An N-terminal methionine marks one edge of this site on the Rickettsia toxin RelE, a translational repressor from a toxin-antitoxin system. Beside it lie a short strand and a largely hydrophobic helical surface. The binder is a nanobody, numbered sequentially along its chain. All structures are computed, and each outcome comes from comparing predicted interfaces, not from measurement.

Target: MKEIILEKRIIKILDRYPENHQRKIKNKILALINNSVTNGSKLLVGYHDFYRCDIGEYRIIYCFNETTIYVILVGKGNDSEGYKLLKNIF

Starting nanobody and first baseline: QVQLQESGGGLVQAGGSLRLSCTTSGRTSNIFILSWFRQAPGEEREFVGAILWGLGTTYYADSVKGRFTISRDNAKNTFYLQMNSLKTEDTAVYYCAAQTFNSRLSPSRPDYWGQGTQVTVSS

Computed backbone of the complex, before any changes:
């Protein structure tokens, strides 16, 4: 069973969303424990080993190894904003 | 902000069955993982199984797989450990535990613990 690691900024971002949306996003993240490449997961264009999955209007960017899933970003569905945030991280 | 209380422990013969209960209270809407652990004297606390609350998915340690079942009753804020085909090796203090959503989510690292209930399996 894999462990999930999120940066504290992701917790703060989630707190800004409506509570029912927070629960859906949190449940989508927890589902990665079962299957790190879910239905609708995609490799992120231009970045090796980074995946995107969606829940409603939200996108979750993550990577993983055999033991651990790393949640890098959570945000509303705008590919250009997701790519901007990835560039700032890397 | 989450309180956990186990009940249902006791003495049972090998081959028998026992059902443990864990009642949750406080800010239970923030619970995302509920789990059972056990600790025999002189041993480290051992993971038994877990349930992902919103998803209903269950996980079990290999030593109990096929014999133990986790279930829940959302209306009573209670989840259960059904233990069948009990062995003397199952003798331990059993703990329920809860994890809220935070920066490190692992079924093996709960945030909140119950006080424990003794299960003794005699031969």
């Amino acid at each position: 069973m894999k462990e999930i690691i999120l940066e504290k900024r992701i917790i703060k971002i989630l707190d800004r969303y409506p509570e029912n949306h927070q629960r859906k996003i949190k449940n989508k993240i927890l589902a990665l424990i079962n299957n790190s490449v879910t239905n609708g997961s995609k490799l992120l264009v231009g970045y090796h080993d980074f995946y995107r999955c969606d829940i409603g209007e939200y996108r979750i960017i993550y990577c993983f190894n055999e033991t651990t899933i790393y949640v890098i970003l959570v945000g509303k569905g705008n590919d250009s904003e997701g790519y901007k945030l990835l560039k700032n991280i890397f | 902000q989450v309180q956990l209380q186990e009940s249902g422990g006791g003495l049972v013969q090998a081959g028998g069955s026992l059902r443990l209960s864990c009642t949750t209270s406080g800010r239970t809407s923030n619970i995302f993982i509920l789990s059972w652990f056990r600790q025999a004297p002189g041993e480290e606390r051992e993971f038994v199984g877990a349930i992902l609350w919103g998803l209903g998915t269950t996980y079990y340690a290999d030593s109990v797989k096929g014999r133990f079942t986790i279930s829940r009753d959302n209306a009573k804020n209670t989840f259960y450990l059904q233990m069948n085909s009990l062995k003397t090796e199952d003798t331990a203090v059993y703990y329920c535990a809860a994890q809220t959503f935070n920066s490190r989510l692992s079924p093996s690292r709960p945030d909140y613990w119950g006080q424990g209930t003794q299960v003794t399996v005699s031969s």

The first mutant combines L55I in CDR2 with P107R in CDR3. Binder L55 rests on target L30 and A31, and P107 on target M1. The pair is predicted to be very harmful, leaving no reliable binding pose. Either leucine's shape or proline's rigidity could be what is missed.

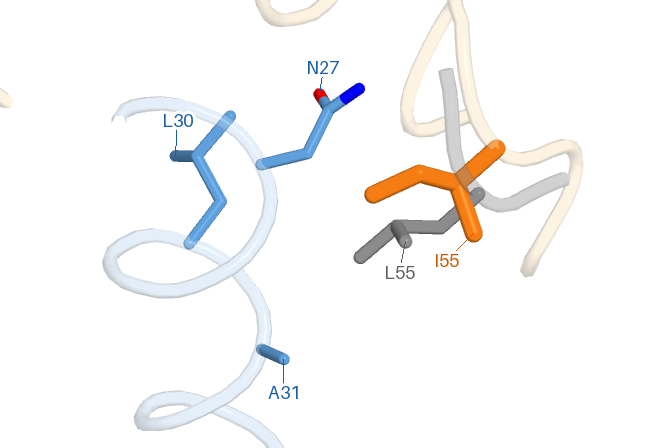
L55I overlaid on the baseline pose, with the old side chain gray, the new one orange, and target N27, L30 and A31 blue. These views use one predicted model apiece and draw its polar contacts as dashes; a bond that most other predictions lack is treated as absent in the text.

F32Y in CDR1 comes with P107D, altering residues that touch target K26 and L30, and target M1, respectively. This mutant falls far behind in the prediction. It has no dependable pose, and this comparison cannot separate the two replacements.

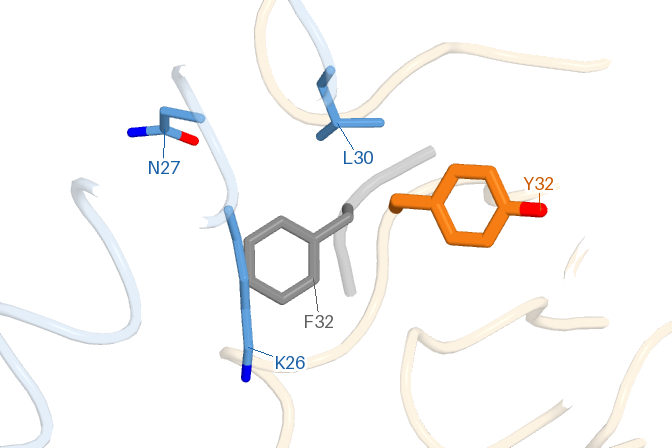
F32Y beside target K26, N27 and L30.

Y59H replaces a CDR2 tyrosine that lies against target M1 and hydrogen-bonds to target N34. It is predicted to be helpful and becomes the baseline. Histidine keeps both interactions, while binder L52 gains contact with target I33 and R104 loses its packing on target E3. The smaller ring may let neighbors settle differently.

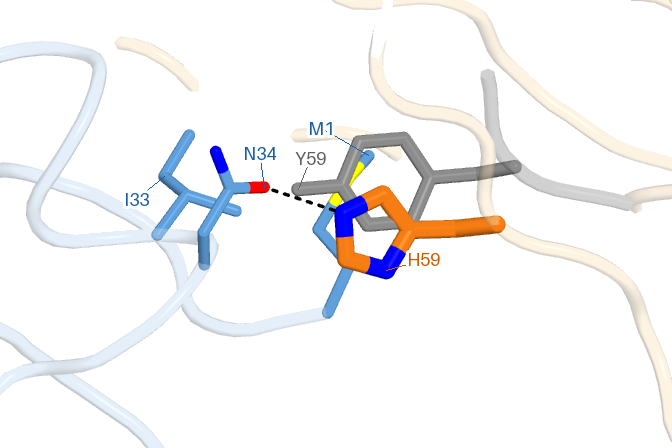
Y59H with target M1, I33 and N34.

F32Y now appears alone, adding a hydroxyl to the ring that covers target K26 and L30. It comes out ahead in the prediction and is carried forward. Tyrosine touches the same residues, so the contacts do not explain the gain, although a polar tip may suit the lysine's surroundings. P107D now looks the likelier cause of the earlier setback.

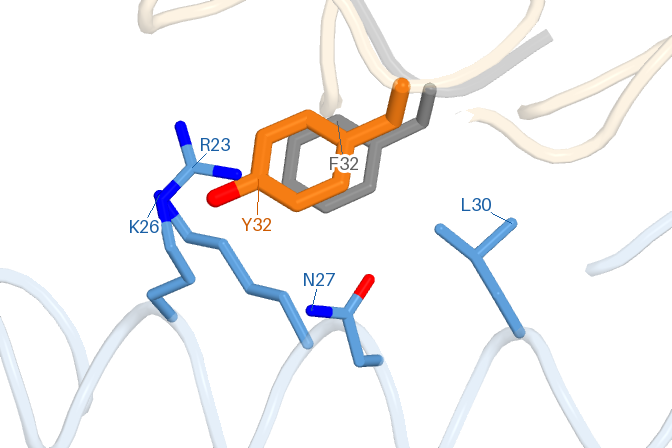
F32Y among target R23, K26, N27 and L30.

L52M changes the CDR2 leucine that meets target I33. It is predicted to destabilize the complex, so leucine stays. Methionine reaches the same residue, but its flexible, unbranched chain may fit less snugly.

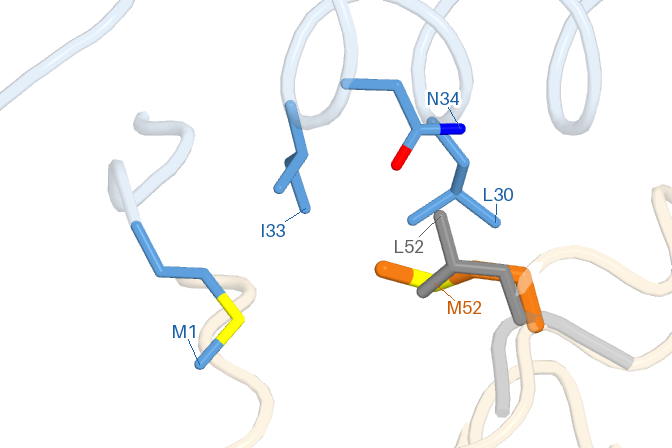
L52M near target M1, L30, I33 and N34.

S29E and F101D introduce acids into CDR1 and CDR3. Binder S29 makes a backbone hydrogen bond to target R23, and F101 nestles among target L6, I11, K26, I29 and L30. The predicted harm is large, and no convincing complex forms. Burying a carboxylate in that greasy pocket is a likely cause, though S29E may contribute.

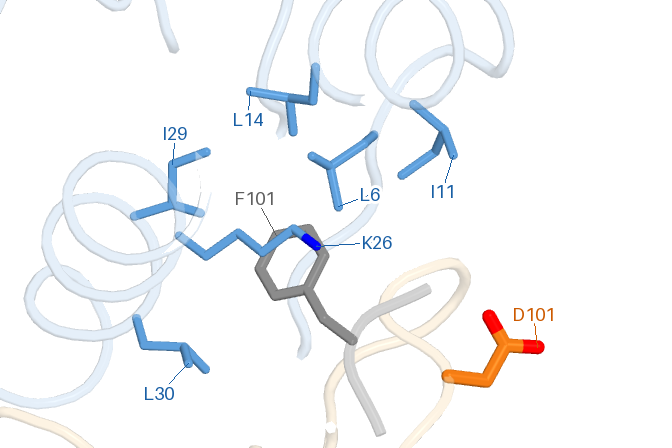
F101D overlaid on the baseline pose, among target L6, I11, L14, K26, I29 and L30.

F101I alters the same pocket residue, together with N102H at a neighbor that only grazes target L6 and I11. The mutant comes out far behind in the prediction, with its placement uncertain. Hydrophobicity alone may not substitute for the aromatic ring, but the histidine could equally be responsible.

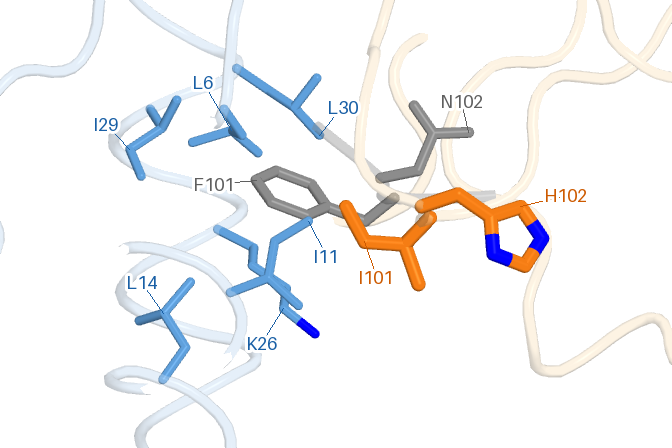
F101I and N102H with target L6, I11, L14, K26, I29 and L30.

L52K is paired with S103F. Binder L52 contacts target I33, while S103 hydrogen-bonds to target L6, backbone to backbone. Together they are predicted to destabilize the complex severely, and no trustworthy pose remains. Lysine brings charge to a nonpolar contact, and phenylalanine might crowd the backbone pairing.

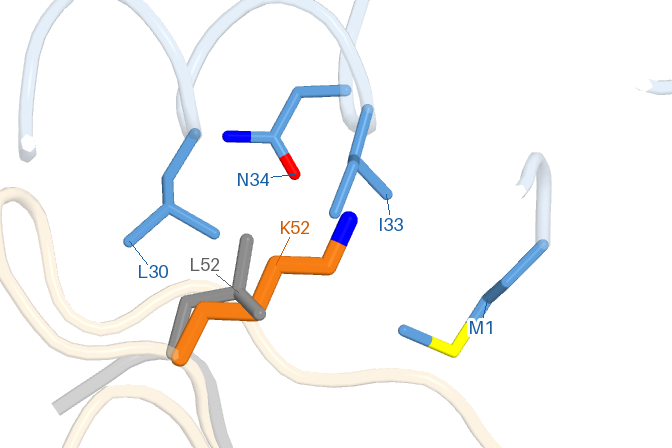
L52K overlaid on the baseline pose, near target M1, L30, I33 and N34.

A50Y enlarges a small CDR2 residue that touches target M1. It is predicted to be harmless, without displacing the baseline. Tyrosine keeps that contact and hydrogen-bonds to target N34, while binder T57 loses its own bond to N34. Nearby leucine contacts also shift, and the gains and losses plausibly cancel.

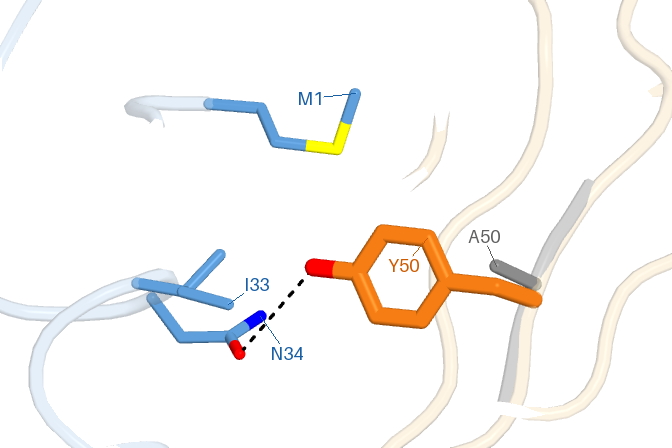
A50Y beside target M1, I33 and N34.

S103F returns with L105N. These CDR3 positions pair their backbones with target L6 and I4, respectively, and the leucine side chain also lies on target I4 and L30. The combination is predicted to be very harmful, with no settled pose. Side-chain changes can disturb backbone pairing, here perhaps through added bulk or lost hydrophobic support.

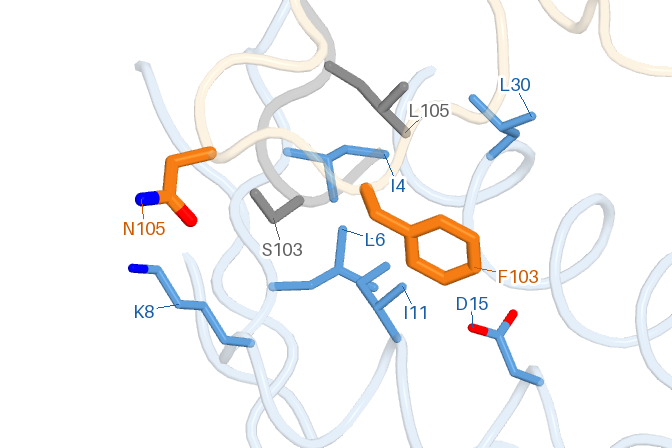
S103F and L105N overlaid on the baseline pose, with target I4, L6, I11 and L30 among the residues drawn.

N102M alone replaces the asparagine that brushes target L6 and I11. It falls far behind in the prediction and cannot be placed reliably. Such light contacts do not explain the loss. Asparagine may support the CDR3 turn, which would also fit the mutant containing N102H.

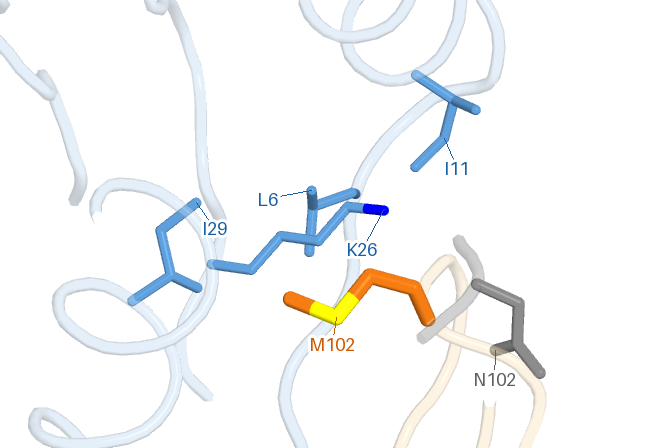
N102M near target L6, I11, K26 and I29.

W53V and S106N change a CDR2 tryptophan with no persistent target contact and a CDR3 serine next to target E3. The pair is predicted to stabilize the complex, and both enter the baseline. Valine likewise makes no lasting contact, asparagine stays against E3, and binder L52 loses touch with target I33. The contacts offer no clear reason, and neither replacement can be credited alone.

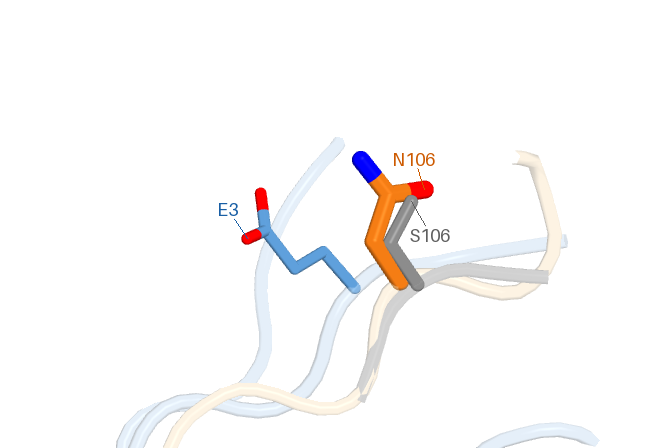
S106N beside target E3.

R104I replaces an arginine that lies along target E3 and I5 and forms a salt bridge with E3. The predicted destabilization is large, leaving no credible pose. Losing the charge pair is the simplest explanation, although isoleucine's shorter, branched shape could also matter.

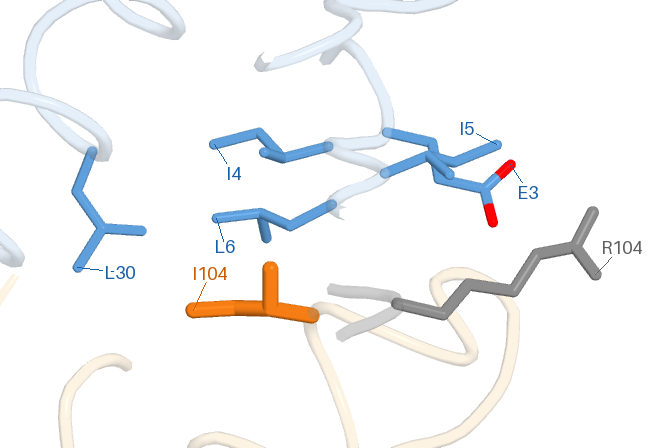
R104I overlaid on the baseline pose, with target E3, I4, I5, L6 and L30.

H59Y restores the starting tyrosine, alongside P110A in CDR3. Binder H59 touches target M1 and I33 and hydrogen-bonds to N34, while P110 has no regular partner on the target. The mutant comes out about level in the prediction and is not kept. Tyrosine retains these interactions and CDR3 gains packing, but other contacts go, including the bond from binder T57 to target N34.

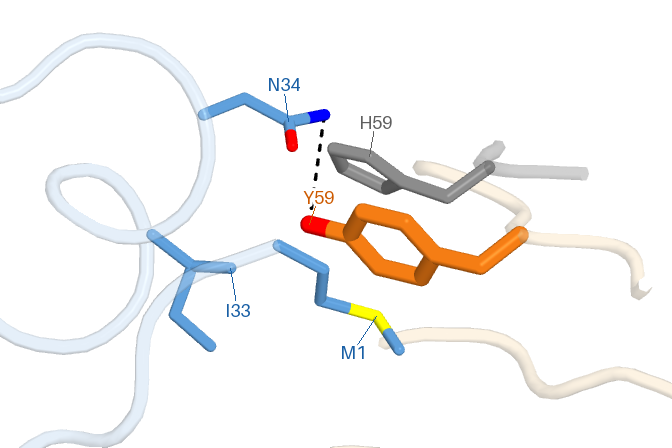
H59Y with target M1, I33 and N34.

N106H puts a ring at the CDR3 position adjoining target E3. It is predicted to be harmless, and the baseline stands. Histidine adds packing and a backbone hydrogen bond at target M1, and binder R109 forms a salt bridge with E3, while binder A50 loses M1. New contacts evidently need not improve the prediction.

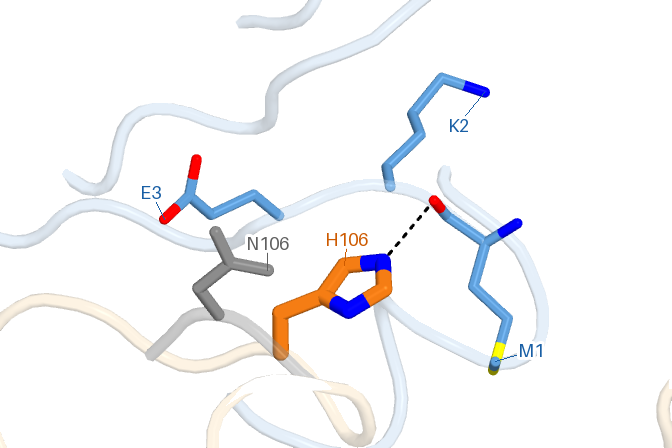
N106H near target M1, K2 and E3.

H59Y is next combined with S108T. The histidine contacts target M1, I33 and N34, whereas the CDR3 serine has no consistent contact. The predicted effect is neutral, so neither is retained. Tyrosine still meets M1 and I33, but both it and binder T57 lose N34, perhaps offset by extra packing from binder L105 and P107. Histidine's earlier advantage seems to depend on context.

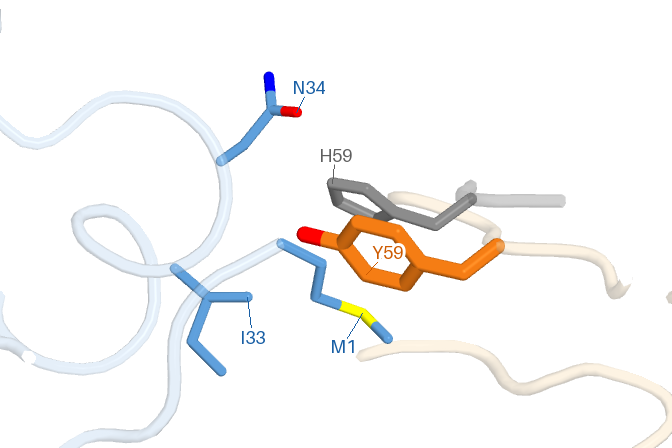
H59Y beside target M1, I33 and N34.

A50V adds branching to the alanine that adjoins target M1. It finishes about even in the prediction, and alanine stays. Valine keeps the contact, while binder L52 takes over from H59 at target I33. As with tyrosine, there seems to be room here but little to gain.

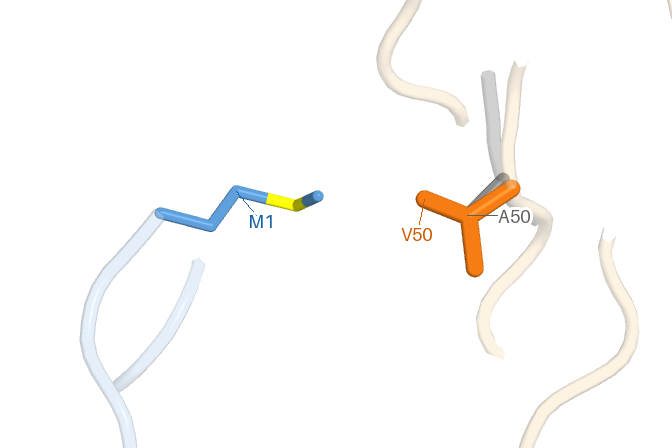
A50V against target M1.

V53K accompanies L105Y. Binder V53 makes no stable contact, while L105 both packs against target I4 and pairs with its backbone. The mutant is predicted to be very harmful, and its pose is unresolved. Tyrosine may be too bulky beside the strand. With L105N, this suggests a need for leucine's size and nonpolar character, though neither replacement is seen alone.

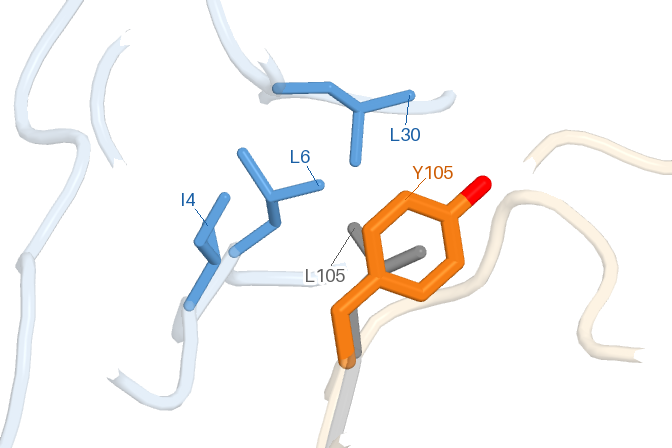
L105Y overlaid on the baseline pose, near target I4, L6 and L30.

The best design overall carries F32Y, W53V, Y59H and S106N. It comes out far ahead of the start in the prediction, with an interface modelled at moderate confidence.

Final nanobody: QVQLQESGGGLVQAGGSLRLSCTTSGRTSNIYILSWFRQAPGEEREFVGAILVGLGTTHYADSVKGRFTISRDNAKNTFYLQMNSLKTEDTAVYYCAAQTFNSRLNPSRPDYWGQGTQVTVSS

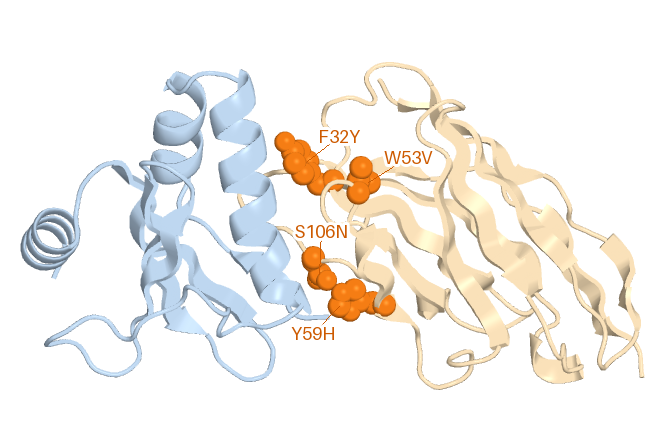
The final complex, with the target pale blue, the binder pale orange, and side chains that differ from the start as orange spheres.

The predictions favor a binder whose CDR3 both fills the target's hydrophobic pocket and pairs with its strand. Aromatic F101 sits among target L6, I11, K26, I29 and L30, with asparagine beside it at 102. Small S103 and aliphatic L105 bond to the backbone of target L6 and I4, and positively charged R104 meets target E3.

Around this core, the predictions favor tyrosine at binder position 32, with nonpolar binder I33 and L55 helping to cover target L30, and leucine over methionine at 52. Binder F47, A50, H59 and P107 surround target M1, while T57 and H59 offer hydrogen bonds to target N34. Positions 50, 59 and 106 tolerate some variation. The clearest things to avoid are N102M and R104I. Evidence from paired replacements also argues against charge at 52, 101 or 107, bulk at 103, and giving up F101 or L105.